# Nanobody swaps against a MaoC-like domain-containing protein

The target was a MaoC-like domain-containing protein from Actinomycetes.

Target sequence: MTDYGSTATVFSQDDLDAFGIVSGGTGLIHTEPEYARTTSFGATLVQGIYLLAVVERQLCELVPNWADGGTISVKFVSPVKTGDEFRVHFASDPDEQNRVQIEAHAGDRVALAGTAQLPA

Starting nanobody, numbered sequentially along the chain: EVQLVESGGGVVQPGGSLRLSCAASGSIFSLSNMAWYRQAPGKQRELVALITNGGKANSADSVKGRFTISRVNAKDTVYLQMNSLRPEDTALYYCYMFNQTPGSATAYWGQGTLVTVSS

Predicted complex (target, then binder):
């Protein structure tokens, strides 16, 4: 599997707000910078469903038909803040032909890890 | 295992209406957020509408007032009522199920149902 995502995705507060309205991810940690500054994170956090949407779009560029009946399962290893550089990497699963390993980073930190199961 | 099966797509004239349905198999529908995405040729897949497991519904600005998402948990089914259809609404429409627990998430995609708006 080719390493995809040399170009980082950076999320703005406007992006988080717009996505929150449609997706229902409107918790204060996502939408209120003043509140987020009082937390140990110091910035608003990107919604998990939004991170998945980015991963899924990039996987579609690599494997165009994966999302037509595909499944993706991830663990959120560490939060992604507005302004972080979010990069996604994909690898073939050595044991499963229709499975892709996923690891995404916020800067040097692993932010998200999981697998995608391609359609049969 | 979860499967999502869309239906209700077709060809319709501008100004017409369609109702999409998505039936989910498996036992987690009522615990999951449900959504419709669409993808027009040459475009990225975009979120159209989402309804939470508690029934709160929202639509994207591009379709607000025209498209309504709803769900019937007893039937494990989510719907998209599309009114006042326009040629730019032409796309494959995908059912999406998102189940999130603390620290993890699983998302499921349907195969898509084609909506064509043309005279």
């Amino acid at each position: 599997m080719t390493d995809y995502g040399s170009t980082a995705t950076v999320f703005s507060q406007d992006d988080l707000d717009a996505f929150g309205i449609v997706s229902g991810g409107t918790g204060l940690i996502h939408t209120e910078p003043e509140y987020a500054r009082t937390t140990s994170f110091g910035a608003t956090l990107v919604q998990g469903i939004y991170l998945l949407a980015v991963v899924e779009r990039q996987l579609c560029e690599l494997v165009p038909n994966w999302a037509d009946g595909g499944t993706i399962s991830v663990k959120f290893v560490s939060p992604v803040k507005t302004g972080d550089e979010f990069r996604v990497h994909f690898a073939s699963d050595p044991d499963e032909q229709n499975r892709v390993q996923i690891e995404a980073h916020a800067g040097d930190r692993v932010a998200l890890a999981g697998t995608a199961q391609l359609p049969a | 295992e979860v499967q999502l099966v869309e239906s209700g797509g077709g060809v319709v004239q501008p100004g017409g209406s369609l109702r999409l349905s998505c039936a989910a198999s498996g036992s987690i529908f009522s615990l999951s957020n449900m959504a419709w995405y669409r993808q027009a040729p040459g475009k990225q897949r975009e979120l159209v509408a989402l309804i939470t497991n508690g029934g709160k519904a929202n639509s994207a600005d591009s379709v607000k007032g025209r498209f309504t998402i709803s769900r019937v948990n007893a039937k494990d089914t989510v719907y998209l009522q599309m009114n006042s259809l326009r040629p730019e609404d032409t796309a494959l429409y995908y059912c999406y199920m998102f189940n999130q627990t603390p620290g993890s998430a699983t998302a499921y995609w349907g195969q898509g149902t084609l909506v064509t708006v043309s005279s």

All structures were predicted, and calculation rather than experiment decided whether a swap strengthened, weakened or maintained binding.

## Glutamine 100 to leucine

Swapping glutamine 100 to leucine, in the nanobody's CDR3 loop, was strongly disfavored by the calculation. In the starting design, which served as the template, Gln100 only grazed the target's Phe76. With leucine there, the nanobody could no longer be placed reliably on the target.

A hydrophobic side chain near an aromatic ring seems reasonable, and so faint a contact did not explain so large a loss. The template kept its glutamine.

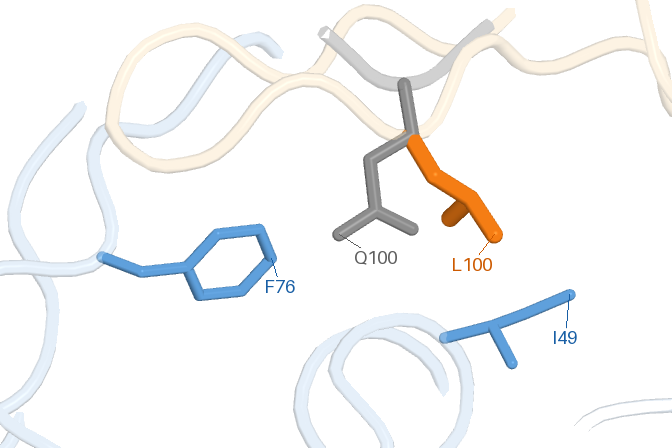
Glutamine 100 to leucine, laid onto the template's pose, with the old side chain in gray, the new one in orange and the target's Ile49 and Phe76 in blue. Throughout, dashed lines are the polar contacts of just the one model drawn; only those that persist from model to model count as bonds in the text.

## Leucine 50 to aspartate

The calculation heavily disfavored changing leucine 50 to aspartate in CDR2. Leu50 had rested against the target's Ser23, in a helical part of the site, and the mutant had no dependable binding pose.

Aspartate can hydrogen-bond to serine, but a charged group is costly to pull out of water. That cost, along with the loss of leucine's packing, probably outweighed any polar benefit. Leu50 stayed.

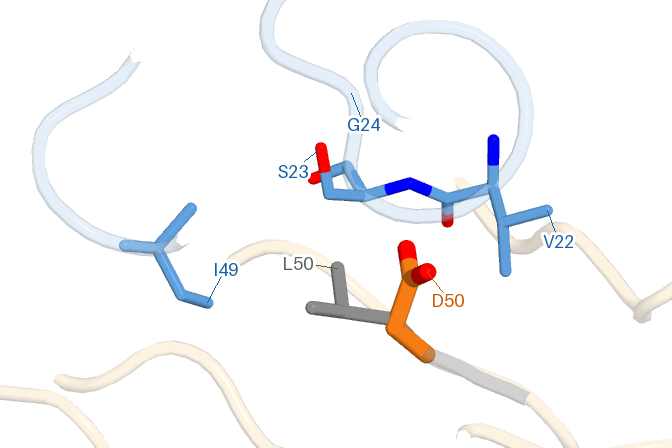
Leucine 50 to aspartate, overlaid on the template's pose beside the target's Val22, Ser23, Gly24 and Ile49.

## Alanine 105 to arginine and threonine 106 to phenylalanine

This mutant combined two CDR3 swaps, alanine 105 to arginine and threonine 106 to phenylalanine, and was disfavored by a wide margin. Ala105 had made a backbone-to-backbone hydrogen bond with the target's Val74 while packing against its Phe76. Thr106 had hydrogen-bonded to the target's Ser73.

This stretch of CDR3 ran along a target strand, much as neighboring strands do in a sheet. A long, charged arginine may not have fitted, and phenylalanine lacks threonine's hydroxyl. No convincing complex emerged, neither swap could be blamed alone, and both were dropped.

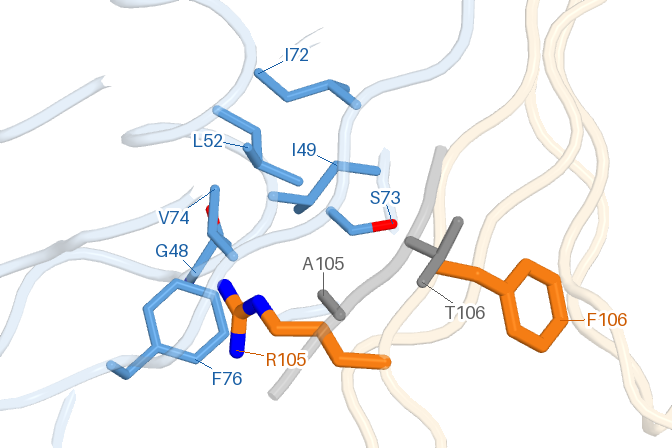
Alanine 105 to arginine and threonine 106 to phenylalanine on the template's pose, with target residues including Leu52, Ser73, Val74 and Phe76.

## Leucine 50 to tyrosine and tyrosine 96 to tryptophan

Pairing leucine 50 to tyrosine in CDR2 with tyrosine 96 to tryptophan in CDR3 was also sharply disfavored. In the template, Leu50 lay against the target's Ser23, and Tyr96 against the helical target residues Ile49 and Glu56. The mutant's position on the target was uncertain.

Both swaps enlarged side chains that already reached the target, so crowding was a plausible cause, at either position or both. The template was unchanged.

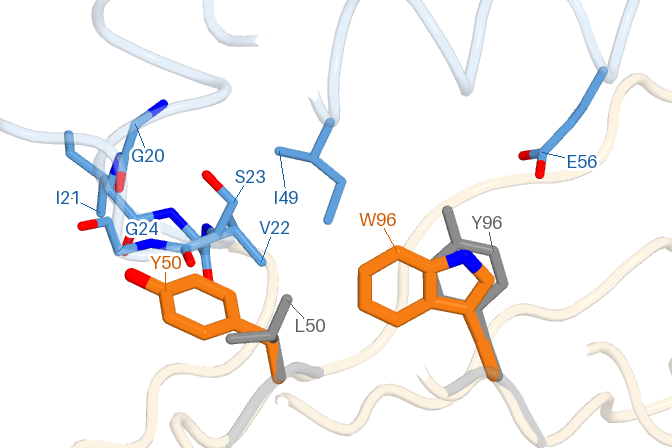
Leucine 50 to tyrosine and tyrosine 96 to tryptophan on the template's pose, with target residues including Val22, Ser23, Ile49 and Glu56.

## Serine 104 to glycine

Changing serine 104 to glycine in CDR3 was strongly disfavored by the calculation. Ser104 had packed against Lys75 on the target strand, and without it no trustworthy pose was found.

Glycine has no side chain and allows the backbone more freedom. The swap may therefore have both removed a contact and loosened the segment that paired with the strand. Serine was retained.

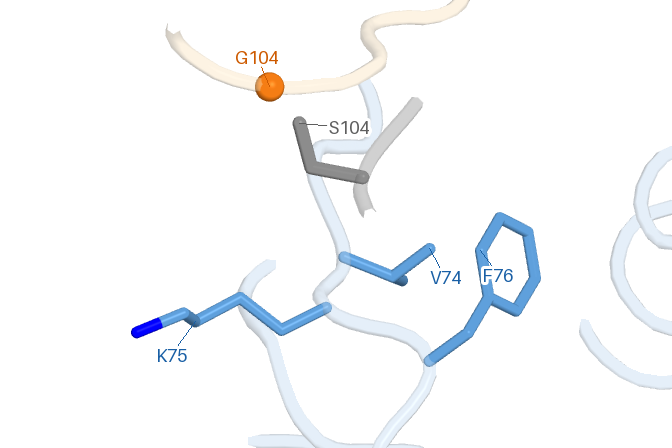
Serine 104 to glycine, superimposed on the template's pose next to the target's Val74, Lys75 and Phe76.

## Asparagine 99 to leucine

The calculation was essentially indifferent to swapping asparagine 99 to leucine in CDR3. Neither residue kept up a contact with the target, which may be why such different chemistry was tolerated. Elsewhere, the nanobody's Asn58 stopped packing against the target's Ile21, with no evident net cost. The swap was not carried forward.

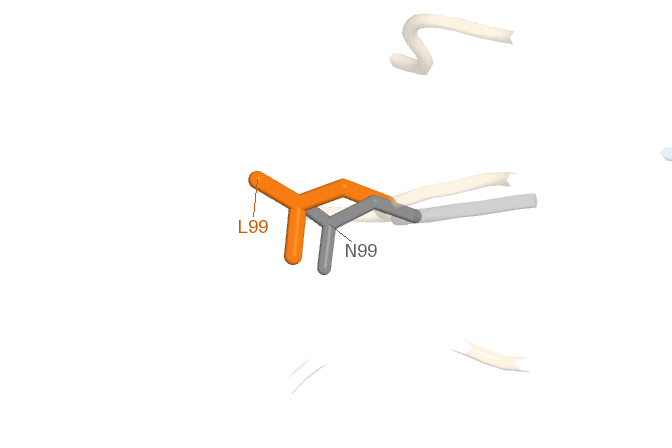
Asparagine 99 to leucine, with no target residue near enough to draw.

## Glycine 103 to phenylalanine

Swapping glycine 103 to phenylalanine in CDR3 was favored by the calculation, and this mutant became the template. Gly103 had formed a backbone-to-backbone hydrogen bond with the target's Phe76, and Phe103 preserved it.

The ring gained no steady contact of its own, and the nanobody's Phe98 lost its packing against the target's Leu52, so the contacts did not account for the gain. One possibility is that replacing a flexible glycine helped hold the backbone in a shape suited to strand pairing.

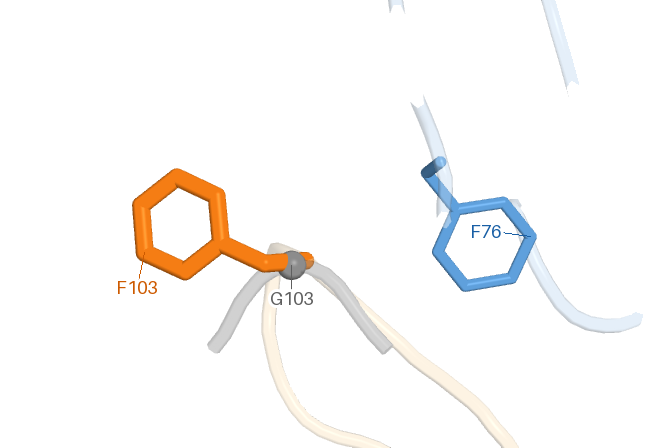
Glycine 103 to phenylalanine, beside the target's Phe76.

## Tyrosine 96 to leucine

Against the new template, the calculation disfavored changing tyrosine 96 to leucine. Tyr96 had packed against the target's Ile49 and Glu56, and in this template it also hydrogen-bonded to Glu56. Leu96 had no lasting contact with the target.

Tyrosine seemed well matched to this mixed patch, offering a ring to the isoleucine and a hydroxyl to the carboxylate. Leucine is shorter and has no polar group, which likely explained the loss. Tyr96 was kept.

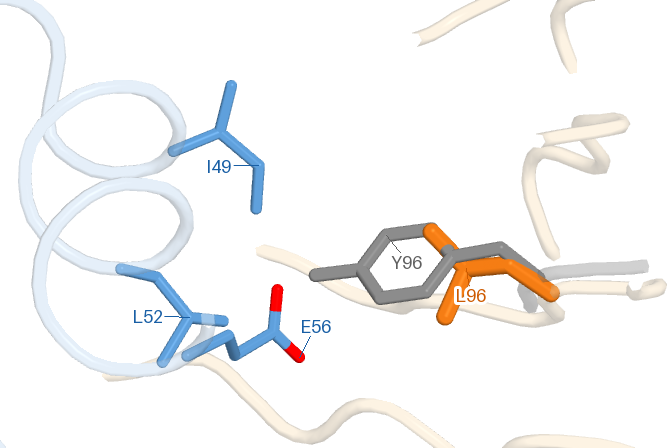
Tyrosine 96 to leucine, with the target's Ile49, Leu52 and Glu56.

## Phenylalanine 103 to valine

The swap of phenylalanine 103 to valine came out about level with the template. Val103 made the same backbone hydrogen bond to the target's Phe76.

Since a small branched side chain did about as well, the aromatic ring itself was probably not behind the earlier gain. The template retained Phe103.

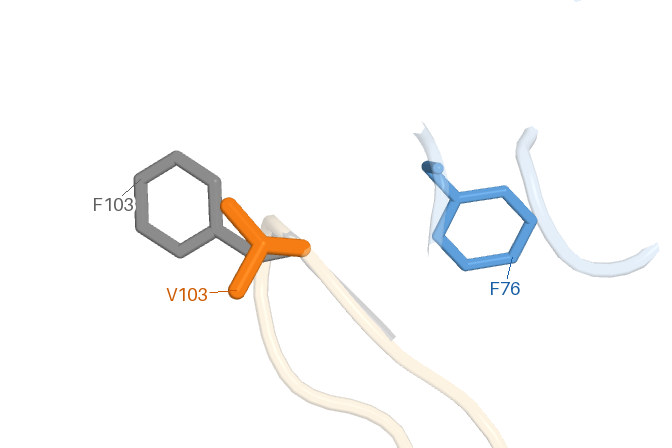
Phenylalanine 103 to valine, next to the target's Phe76.

## Threonine 101 to leucine and alanine 105 to leucine

Two CDR3 swaps, threonine 101 to leucine and alanine 105 to leucine, were together heavily disfavored. Thr101 had only brushed the target's Phe76, while Ala105 had packed against that ring and bonded to the backbone of the target's Val74. The mutant yielded no reliable arrangement of the two proteins.

Leucine may have been an awkward shape at 105, or the change at 101 may have disturbed the loop. The pair could not separate these explanations, and neither swap was adopted.

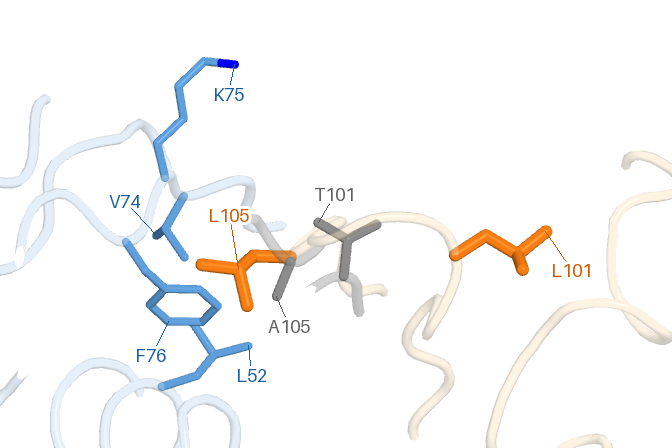
Threonine 101 to leucine and alanine 105 to leucine on the template's pose, with the target's Leu52, Val74, Lys75 and Phe76.

## Phenylalanine 103 to tryptophan

Changing phenylalanine 103 to tryptophan was neither favored nor disfavored. Once more, the only contact was the backbone hydrogen bond with the target's Phe76.

Valine, phenylalanine and tryptophan differ greatly in size, yet they fared alike. That fitted the idea that this position worked through its backbone and benefited from being less flexible than glycine. Phe103 remained in the template.

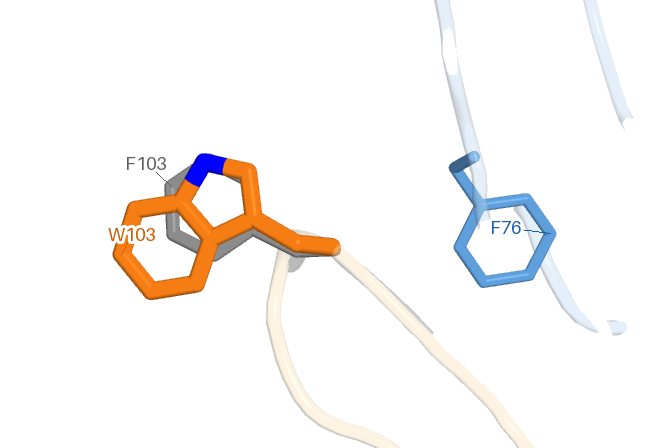
Phenylalanine 103 to tryptophan, alongside the target's Phe76.

## Alanine 105 to isoleucine

The calculation favored swapping alanine 105 to isoleucine, and the swap joined Phe103 in the template. Ile105 kept alanine's backbone bond to the target's Val74 and its packing against Phe76. It also reached the target's Ile49 and Leu52, bridging hydrophobic residues of the strand and a helix.

Alanine had apparently left room that isoleucine could fill. Isoleucine also branches close to the backbone, which suits an extended strand. That might distinguish it from leucine, although both leucine and arginine had been tried here only alongside a second swap.

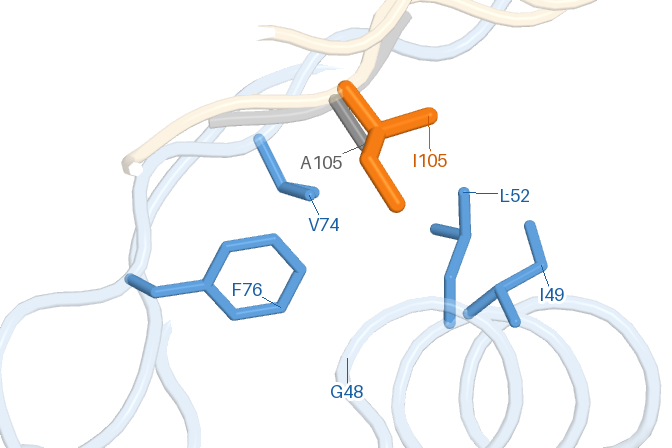
Alanine 105 to isoleucine, among the target's Gly48, Ile49, Leu52, Val74 and Phe76.

## Serine 59 to asparagine

In CDR2, changing serine 59 to asparagine left predicted binding about where it was. Both residues made only glancing contact with the target's Ile21 and Val22. Trading one small polar side chain for another presumably offered little to these hydrophobic neighbors, and Ser59 stayed.

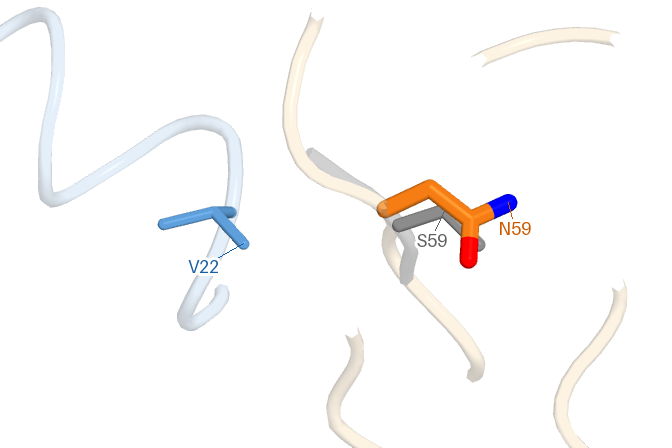
Serine 59 to asparagine, near the target's Val22.

## Leucine 31 to isoleucine and asparagine 99 to glutamine

A mutant carrying leucine 31 to isoleucine in CDR1 and asparagine 99 to glutamine in CDR3 was favored by the calculation, and both swaps entered the template. Neither position touched the target consistently, before or after, so the contacts left the improvement unexplained.

These conservative swaps may have subtly adjusted the loops. Because they arrived together, neither could take the credit alone.

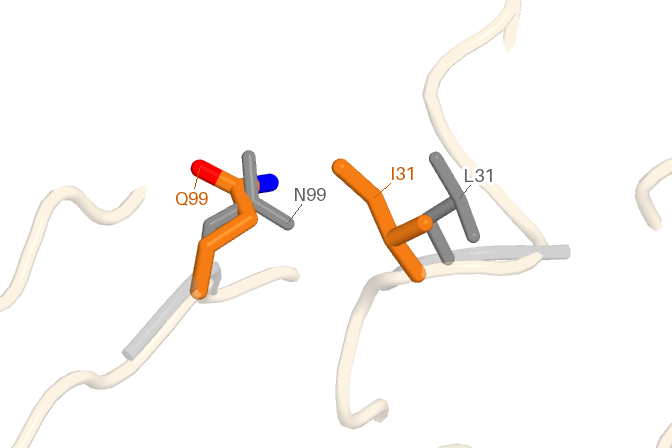
Leucine 31 to isoleucine and asparagine 99 to glutamine, with no target residue close enough to show.

## Threonine 106 to tyrosine and tyrosine 108 to aspartate

Combining threonine 106 to tyrosine with tyrosine 108 to aspartate in CDR3 was strongly disfavored. In the template, Thr106 both hydrogen-bonded to and packed against the target's Ser73, while Tyr108 leaned on the target's Thr71. The mutant had no well-defined pose.

Tyrosine's hydroxyl sits much farther from the backbone than threonine's and may have overshot the serine. Aspartate, meanwhile, replaced a broad ring with a small charged group. Either could have upset the strand pairing, and both were discarded.

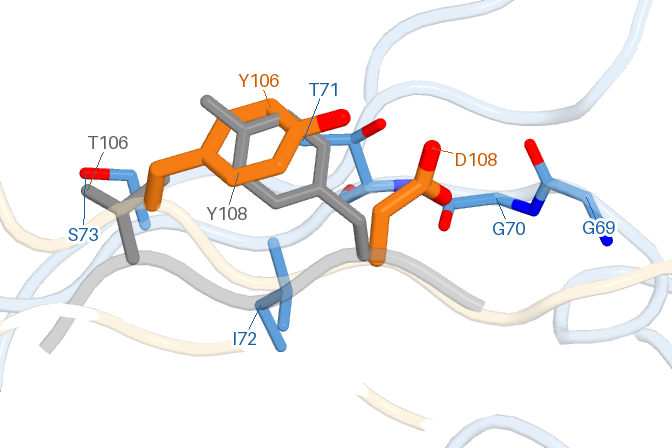
Threonine 106 to tyrosine and tyrosine 108 to aspartate on the template's pose, along the target's Gly69 through Ser73.

## Serine 104 to glycine in the updated template

Serine 104 to glycine came up again, and the calculation again disfavored it by a large margin. Ser104 still lay against the target's Lys75 in the template, and the mutant could not be positioned with any certainty.

The swaps adopted in the meantime did not compensate, which suggested that the serine's contact or its restraint on the backbone still mattered. Ser104 was kept.

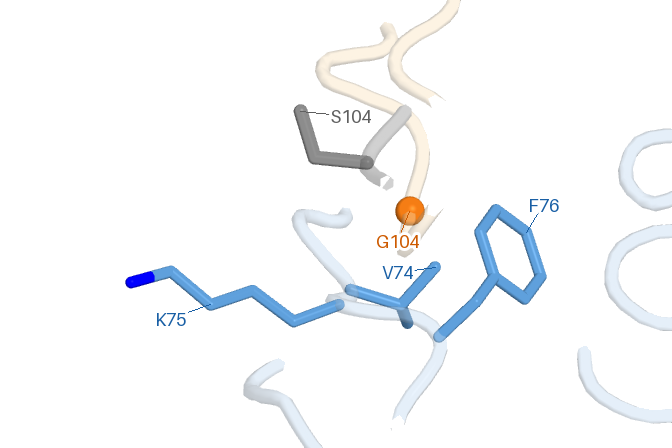
Serine 104 to glycine on the updated template's pose, with the target's Val74, Lys75 and Phe76.

## The resulting nanobody

The best design carried four swaps: leucine 31 to isoleucine, asparagine 99 to glutamine, glycine 103 to phenylalanine and alanine 105 to isoleucine. The calculation strongly favored it over the starting nanobody and predicted its interface with confidence.

Final sequence: EVQLVESGGGVVQPGGSLRLSCAASGSIFSISNMAWYRQAPGKQRELVALITNGGKANSADSVKGRFTISRVNAKDTVYLQMNSLRPEDTALYYCYMFQQTPFSITAYWGQGTLVTVSS

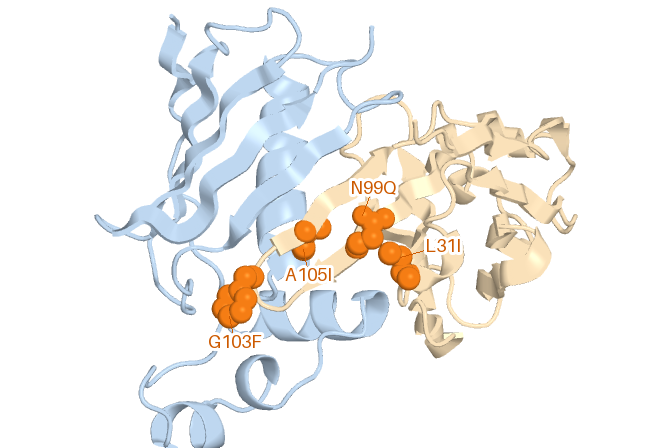
The whole final complex, with the target in pale blue, the nanobody in pale orange and the side chains that differ from the start as orange spheres.

## What the predictions favored against this target

The predictions favored a CDR3 that paired with the target's strand and the loop before it. Nanobody residues 103, 105, 107, 109 and 110 made backbone hydrogen bonds to the target's Phe76, Val74, Ile72, Gly70 and Gly69, respectively. Position 103 did better with phenylalanine than glycine, and valine or tryptophan served about equally. Position 105 preferred isoleucine to alanine, reaching the target's hydrophobic Ile49, Leu52 and Phe76. In between, the small polar Ser104 and Thr106 and the aromatic Tyr108 met the target's Lys75, Ser73 and Thr71.

Against the helices, position 96 preferred tyrosine, with its ring and hydroxyl, for the target's Ile49 and Glu56. The nanobody's hydrophobic Leu47 and Leu50 together covered the target's Phe19, Val22 and Ser23. Other modelled contacts were never tested by a swap, including the nanobody's Phe98 with the target's Ile49, Trp109 with its Glu56, and Arg45 and Tyr94 with its Asp68.

The predictions argued against glycine at nanobody position 104, aspartate at 50, and leucine at 96 or 100. Paired swaps that put bulkier residues at 50 and 96, 105 and 106, or 101 and 105 also fared badly, as did tyrosine at 106 with aspartate at 108. Overall, they favored preserving the backbone pairing and its polar contacts while adding hydrophobic bulk where the target appeared to have room for it.